# Changing a minibinder against DivK

The target is the polar-differentiation response regulator DivK from a Candidatus Lokiarchaeota archaeon.

Target sequence: MEKKVVVIEDDPKNMKLFKAIIQSIQDVKIYGETRGDRGLILIKKVKPDLIILDIRLPKLDGIEICKQLRRLEDFRETPILAVTAFAMKGDKERILKAGFDEYISKPIKVSEFKKKVRYHLKV

Starting binder: QSEREREDREFLRRLAEFLLAEAGEDVSDEELEAVVEEGMKHYDDDDEDAVERMRRIFRRELRRLRQ

Co-folded model of the target and the binder:
Amino acid sequence: MEKKVVVIEDDPKNMKLFKAIIQSIQDVKIYGETRGDRGLILIKKVKPDLIILDIRLPKLDGIEICKQLRRLEDFRETPILAVTAFAMKGDKERILKAGFDEYISKPIKVSEFKKKVRYHLKV
Amino acid sequence: QSEREREDREFLRRLAEFLLAEAGEDVSDEELEAVVEEGMKHYDDDDEDAVERMRRIFRRELRRLRQ
């Protein structure tokens, strides 16, 4: 049974790292976009099992994407992980209130990232 | 070190940690930094095969360090 992950990240280094980690997980397919507006379209098309969103994205930021997705029936239960360079307490509260299930700070700790992806994919 | 170089190095450090752990290698901090510095000599941000190329370079350099 193939699981689908959508990653929305505009930094090519971070995208490479996320792809390498996620592709190491058996029976998982990854889809990527760099812009928030294109990312939202991709998410609606793919209907993934897990969504990974950088908070700061060109065109439409990750908090707004998450809010829009949570208003849609198809995505009310879909795990959405926030990735951000900002780890201040006020940012964390705002992120979680938007409907994200988890928060991952940059720079990415590789083992933490892989564990959280596996957990939310139930693999 | 330039901002770009610092960013490349941090990325390669994270990538090496992942790729070497995936290969079952238990590396010291010194070995990690050495493979990262070797990777820096060859890293091209625009190479579609950058991750696989770095995998080969990290593994090769680790073997060299342990001889």

All structures and outcomes here come from computing and comparing predicted complexes, not from measurement.

## 1. Asp8Glu and Phe11Trp

Q: Is a binder carrying Asp8Glu and Phe11Trp predicted to bind more strongly than its parent, the starting design?

A: No, far more weakly. In the parent's first helix, Asp8 forms a salt bridge with target Lys13, and Phe11 rests against target Lys13, Lys16 and Leu17. The variant has no reliable pose. Both replacements are larger, so either may spoil the fit.

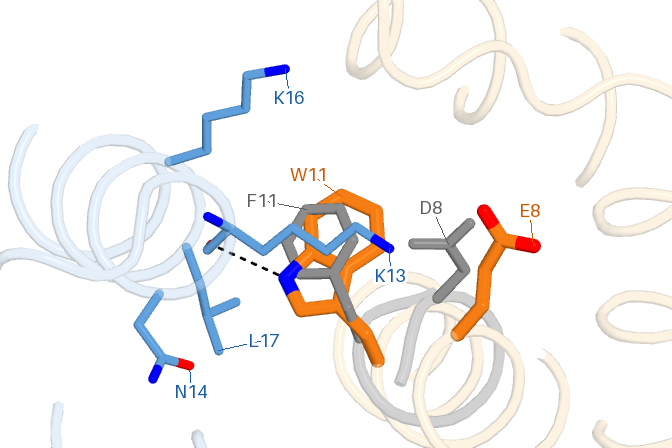
Phe11Trp and Asp8Glu are shown with old side chains gray, new ones orange, and target Lys13, Asn14, Lys16 and Leu17 blue. In every panel, a dashed line is a polar contact in that particular model; the discussion ignores those that don't recur across predictions.

## 2. Phe18Leu

Q: Does Phe18Leu help or hurt predicted binding?

A: It hurts. Leucine at this first-helix position still meets target Ala20, Ile21 and Val110, and binder Glu22 gains a hydrogen bond to target Ser24. The smaller side chain probably fills this nonpolar patch less completely than the ring.

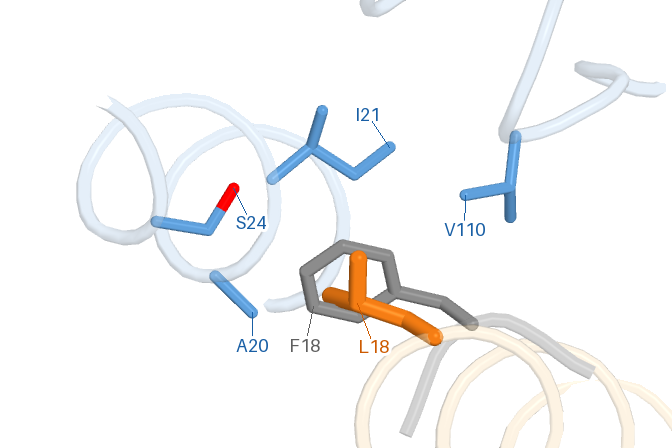
Phe18Leu is shown with target Ala20, Ile21, Ser24 and Val110.

## 3. Asp8Val and Leu15Ala

Q: Is Asp8Val with Leu15Ala a gain or a loss for modelled binding?

A: Seemingly a large loss, with no dependable placement. Valine cannot keep the salt bridge to target Lys13, and alanine shortens a first-helix residue that grazes target Leu17 and Ala20. Their effects cannot be separated.

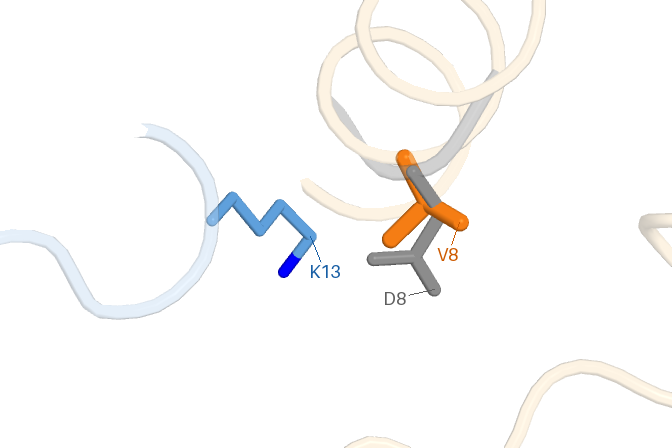
Asp8Val is overlaid on the parent's pose beside target Lys13.

## 4. Val51Gln

Q: Is Val51Gln harmful or helpful to the predicted complex?

A: Very harmful, leaving the docking uncertain. Val51, in the binder's third helix, only brushes target Lys16 and Ala20, so its contacts hardly explain the drop. A compact nonpolar residue here may support the binder's own packing.

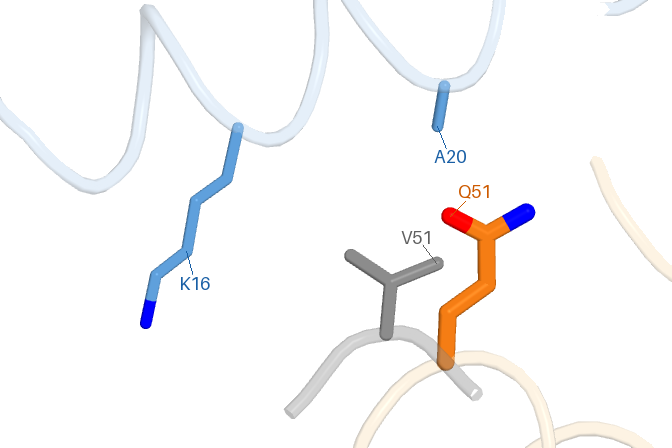
Val51Gln appears with target Lys16 and Ala20.

## 5. Phe18Tyr

Q: Should Phe18Tyr be considered a downgrade from the parent?

A: Yes, a severe predicted downgrade, and no convincing complex emerges. Tyrosine adds a hydroxyl to the ring that lies against target Ala20, Ile21 and Val110. These side chains offer no hydrogen-bond partner, so burying it is probably costly.

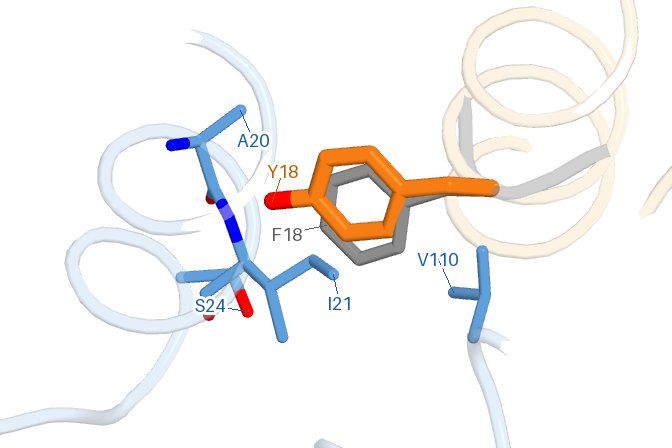
Phe18Tyr is laid onto the parent's pose near target Ala20, Ile21, Ser24 and Val110.

## 6. Phe11Arg

Q: Does the Phe11Arg variant retain less predicted affinity than the parent?

A: Yes, far less, and its position on the target is unresolved. The change removes the ring from target Leu17 and would bring positive charge near target Lys13 and Lys16. Lost packing and repulsion may both contribute.

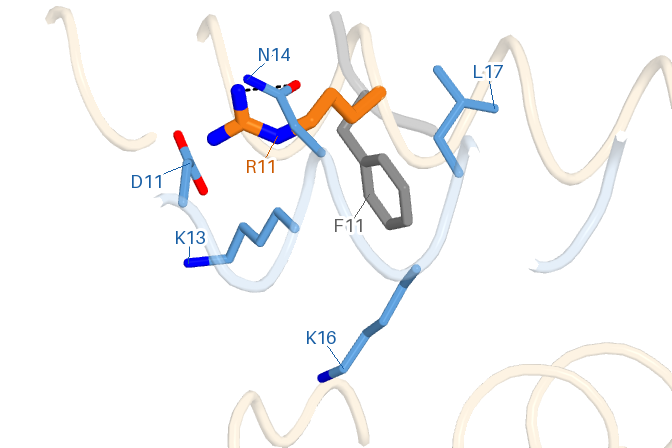
Phe11Arg is drawn with target Asp11, Lys13, Asn14, Lys16 and Leu17.

## 7. Phe18Arg

Q: Is the Phe18Arg variant predicted to bind more strongly?

A: No, it appears much weaker and lacks a trustworthy pose. A charged group is presumably a poor substitute for a nonpolar ring against target Ala20, Ile21 and Val110.

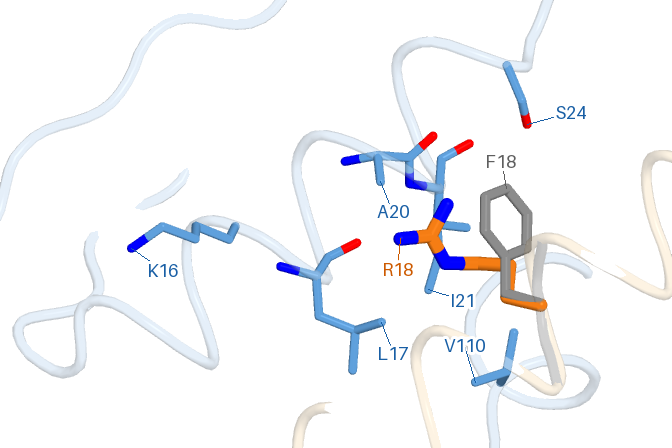
Phe18Arg is overlaid on the parent's pose among target residues including Ala20, Ile21 and Val110.

## 8. Arg14Tyr

Q: Does Arg14Tyr help or hurt computed binding?

A: It hurts badly. Arg14, in the binder's first helix, lies against target Leu17 and hydrogen-bonds to the backbone of target Ile108. The variant cannot be placed reliably, perhaps because a rigid ring cannot reproduce that flexible reach.

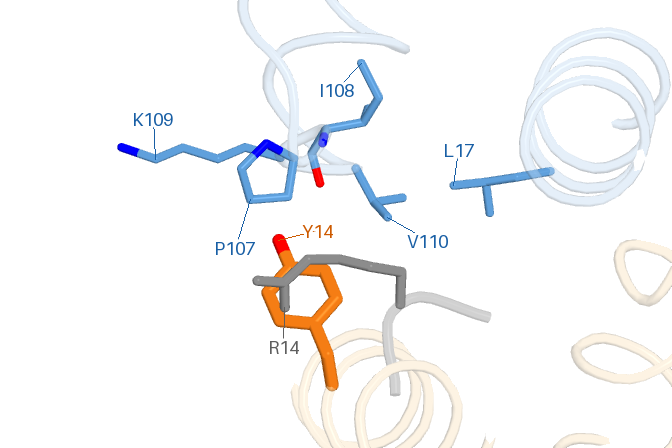
Arg14Tyr is laid onto the parent's pose by target Leu17 and Pro107 through Val110.

## 9. Tyr43Glu

Q: Is Tyr43Glu a gain or a loss for predicted binding?

A: Seemingly a heavy loss, with no clear binding mode. Tyr43, in a binder loop, only skims target Lys13 and Lys16, which glutamate might be expected to attract. The contacts do not explain this result.

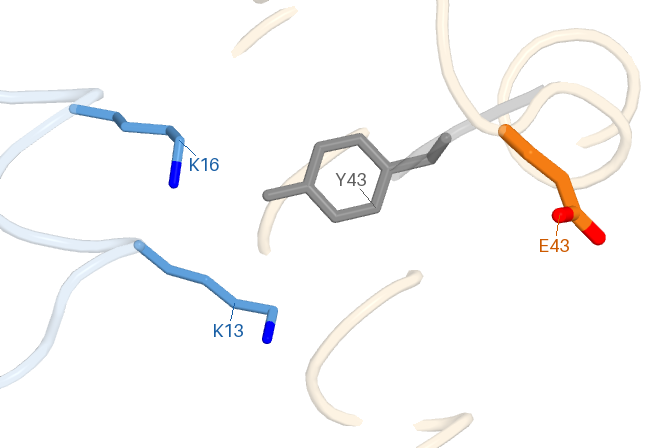
Tyr43Glu is overlaid on the parent's pose beside target Lys13 and Lys16.

## 10. Arg14Ala

Q: Is Arg14Ala harmful or helpful to the modelled complex?

A: Very harmful, and the pose becomes uncertain. Alanine's methyl group cannot hydrogen-bond to the backbone of target Ile108 and is probably too short to cover target Leu17.

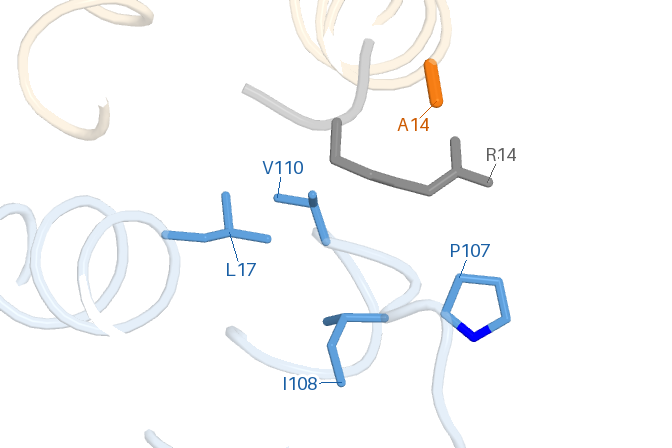
Arg14Ala is laid onto the parent's pose near target Leu17, Pro107, Ile108 and Val110.

## 11. Arg14Gln

Q: Should Arg14Gln be considered a downgrade from the parent?

A: No, it is a predicted upgrade and becomes the new parent. Glutamine keeps both the contact with target Leu17 and the hydrogen bond to the backbone of target Ile108, although binder Asp8 loses its packing against target Lys13. A shorter, neutral donor may do arginine's job with less flexibility to give up and no positive charge near a lysine-rich surface.

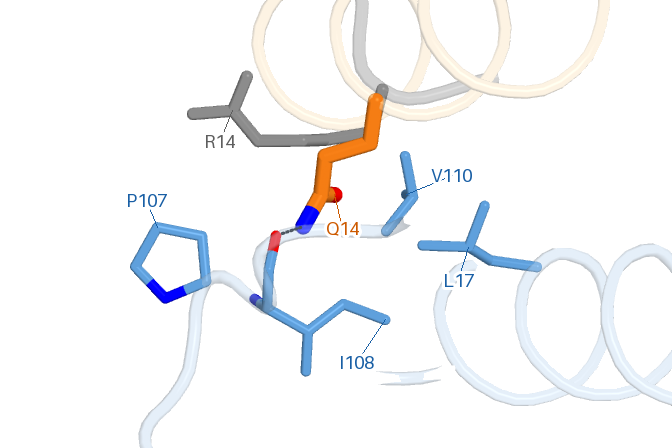
Arg14Gln is shown with target Leu17, Pro107, Ile108 and Val110.

## 12. Gln1Met and Met40Ala

Q: Does the variant with Gln1Met and Met40Ala retain less predicted affinity than the parent?

A: No, it holds more, and both changes join Gln14 in the parent. Neither position 1, at the binder's tip, nor position 40, in its second helix, touches the target consistently before or after. Binder Asp8 regains its packing against target Lys13, suggesting an indirect effect that cannot be assigned to either change alone.

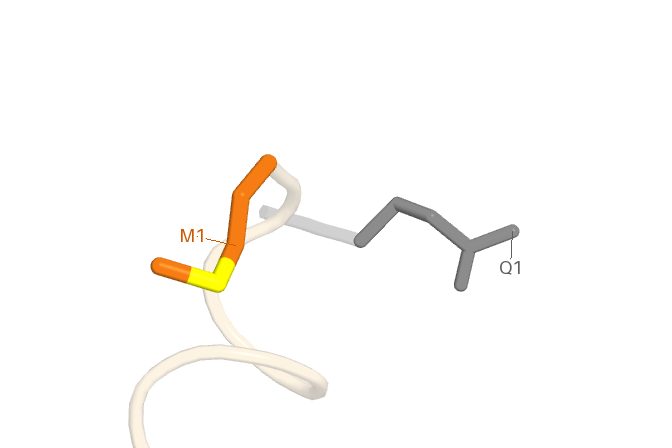
Gln1Met is shown with the old binder laid onto the new pose and no target residue near enough to draw.

## 13. Phe11Gln

Q: Is the Phe11Gln variant predicted to bind more strongly?

A: No, far more weakly, without a settled pose. Glutamine adds no charge, so repulsion alone cannot explain this position's sensitivity. Target Leu17 and the hydrocarbon stems of target Lys13 and Lys16 seem to favor the phenyl ring.

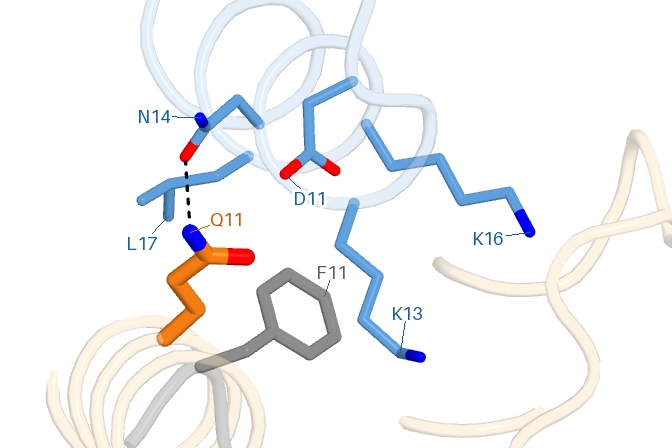
Phe11Gln appears with target Asp11, Lys13, Asn14, Lys16 and Leu17.

## 14. Phe11Ile and Gln14Arg

Q: Do Phe11Ile and Gln14Arg together help or hurt predicted binding?

A: They hurt greatly, leaving no credible docking. Arginine undoes the earlier gain beside target Ile108, while isoleucine replaces the flat ring against target Lys13, Lys16 and Leu17 with a branched chain. The starting design tolerates Arg14, which casts suspicion on Ile11, but that change is not tested alone.

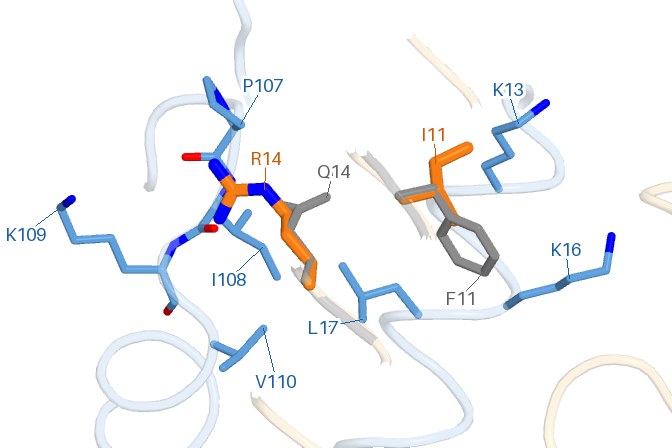
Phe11Ile and Gln14Arg are overlaid on the parent's pose near target Lys13, Lys16, Leu17 and Pro107 through Val110.

## 15. Glu7Gln

Q: Is Glu7Gln a gain or a loss for computed binding?

A: Seemingly a wash, so the parent keeps Glu7. Both side chains at this first-helix position make only glancing contact with target Lys13, suggesting that the charge here matters little.

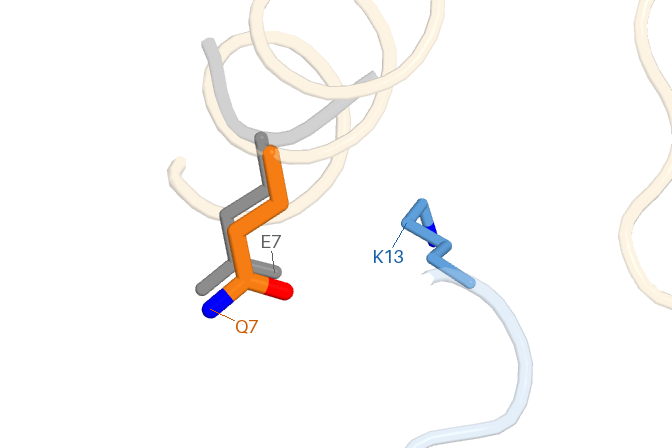
Glu7Gln is drawn beside target Lys13.

## 16. Asp8Tyr and Gln14Trp

Q: Is Asp8Tyr with Gln14Trp harmful or helpful to the predicted complex?

A: Very harmful, and no reliable arrangement is found. Bulky rings replace the side chains that form the salt bridge to target Lys13 and the hydrogen bond to target Ile108. Either loss, or crowding, could be responsible.

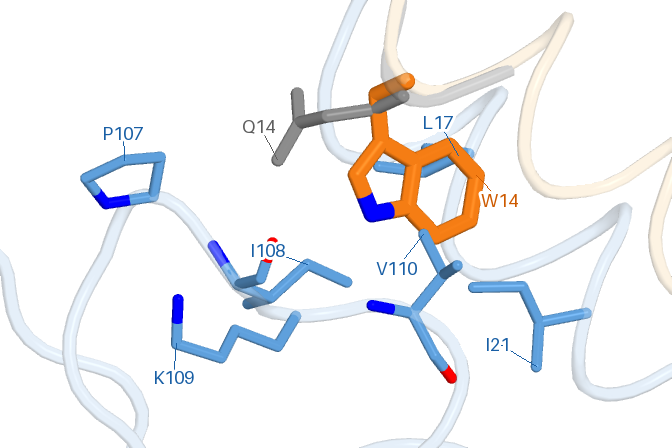
Gln14Trp is laid onto the parent's pose by target Leu17, Ile21 and Pro107 through Val110.

## 17. Gln14Phe

Q: Should Gln14Phe be considered a downgrade from the parent?

A: Yes, a steep predicted downgrade, with the pose in doubt. Phenylalanine could suit target Leu17, but it has no donor for the backbone of target Ile108. Alongside the tyrosine and alanine results, this suggests a need for a flexible donor with enough reach.

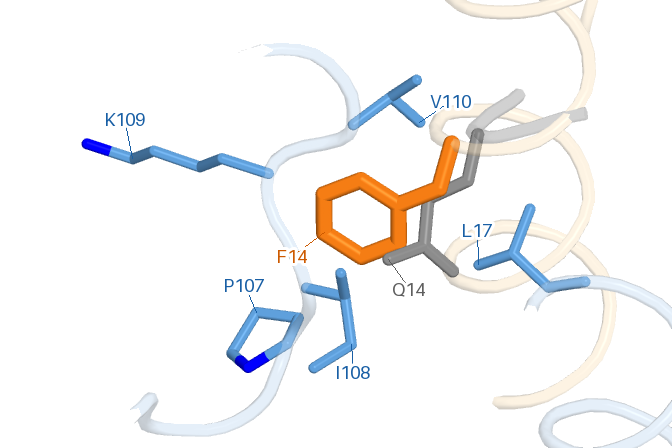
Gln14Phe appears with target Leu17 and Pro107 through Val110.

## 18. Val51Tyr

Q: Does the Val51Tyr variant retain less predicted affinity than the parent?

A: Yes, much less, despite new contacts. Tyrosine presses against target Lys16 and Ala20, which valine only grazes, and hydrogen-bonds to the backbone of target Leu17. Binder Gln14 gains packing against target Pro107 and Ile108, and binder Glu17 hydrogen-bonds to the backbone of target Val110.

However, binder Asp8 and Phe11 lose their packing against target Lys13 and Lys16, respectively, and binder Glu22 loses its salt bridge to target Lys114. The larger residue may push the binder out of a better fit.

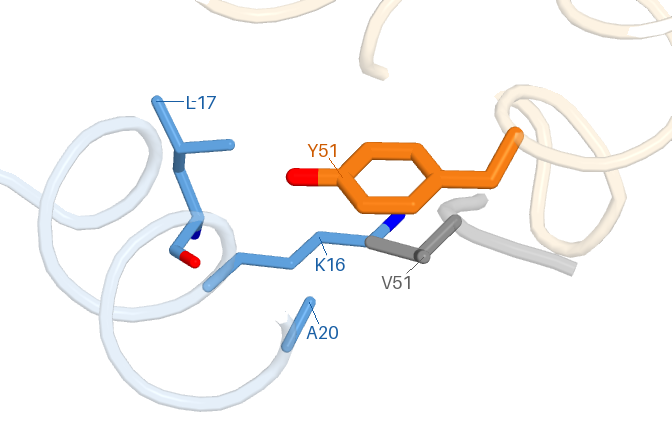
Val51Tyr is shown with target Lys16, Leu17 and Ala20.

## 19. Glu7Ala and Asp8Asn

Q: Is the variant with Glu7Ala and Asp8Asn predicted to bind more strongly?

A: No, far more weakly. Binder position 7 still just brushes target Lys13. Binder Asn8 stays against that lysine, but a neutral hydrogen bond replaces the salt bridge. Losing this charge pair is a plausible cause, though neither change is isolated.

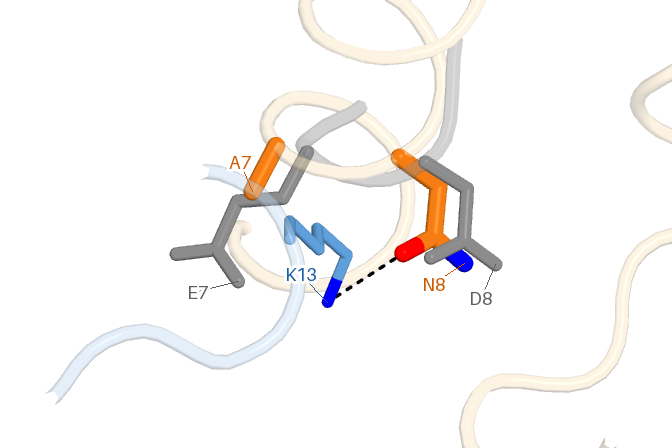
Asp8Asn and Glu7Ala are drawn beside target Lys13.

## What this target wants from a binder

The best design is variant 12, carrying Gln1Met, Arg14Gln and Met40Ala. It is predicted to be far better than the start, with a confidently modelled interface.

Final binder: MSEREREDREFLRQLAEFLLAEAGEDVSDEELEAVVEEGAKHYDDDDEDAVERMRRIFRRELRRLRQ

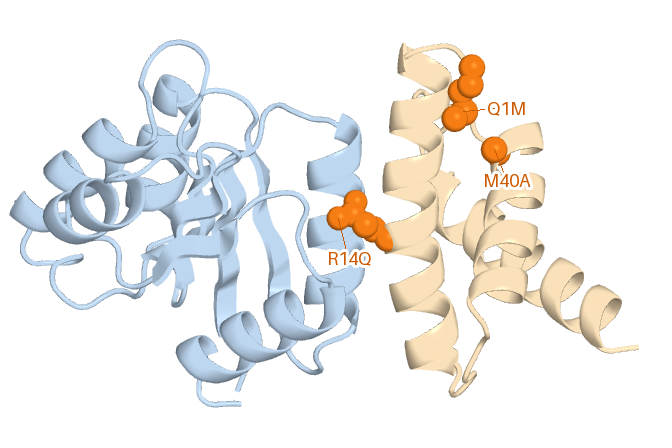
The final complex has the target in pale blue, the binder in pale orange, and side chains that differ from the start as orange spheres.

The predictions favor an interface carried by the binder's first helix. Phe11 covers target Lys13, Lys16 and Leu17, while Phe18 covers target Ala20, Ile21 and Val110. No variant that replaces either ring does as well. Between them, position 14 favors a flexible donor for the backbone of target Ile108, with glutamine ahead of arginine.

Around this core, acidic binder residues meet target lysines: Asp8 and the loop residue Asp45 pair with Lys13, and Glu22 with Lys114. Asp45 also makes a backbone hydrogen bond with target Lys16, and binder Glu17 rests against target Val110. Binder positions 17, 22 and 45 are never varied, so their importance is untested.

The predictions argue against polar or charged replacements for the phenylalanines, and against rings or alanine at position 14. Keeping Asp8 looks prudent, although it is only changed alongside other residues. Light contact does not make a position free to change: Glu7 tolerates glutamine, but the replacements tried for binder Tyr43 and Val51 all sharply weaken predicted binding.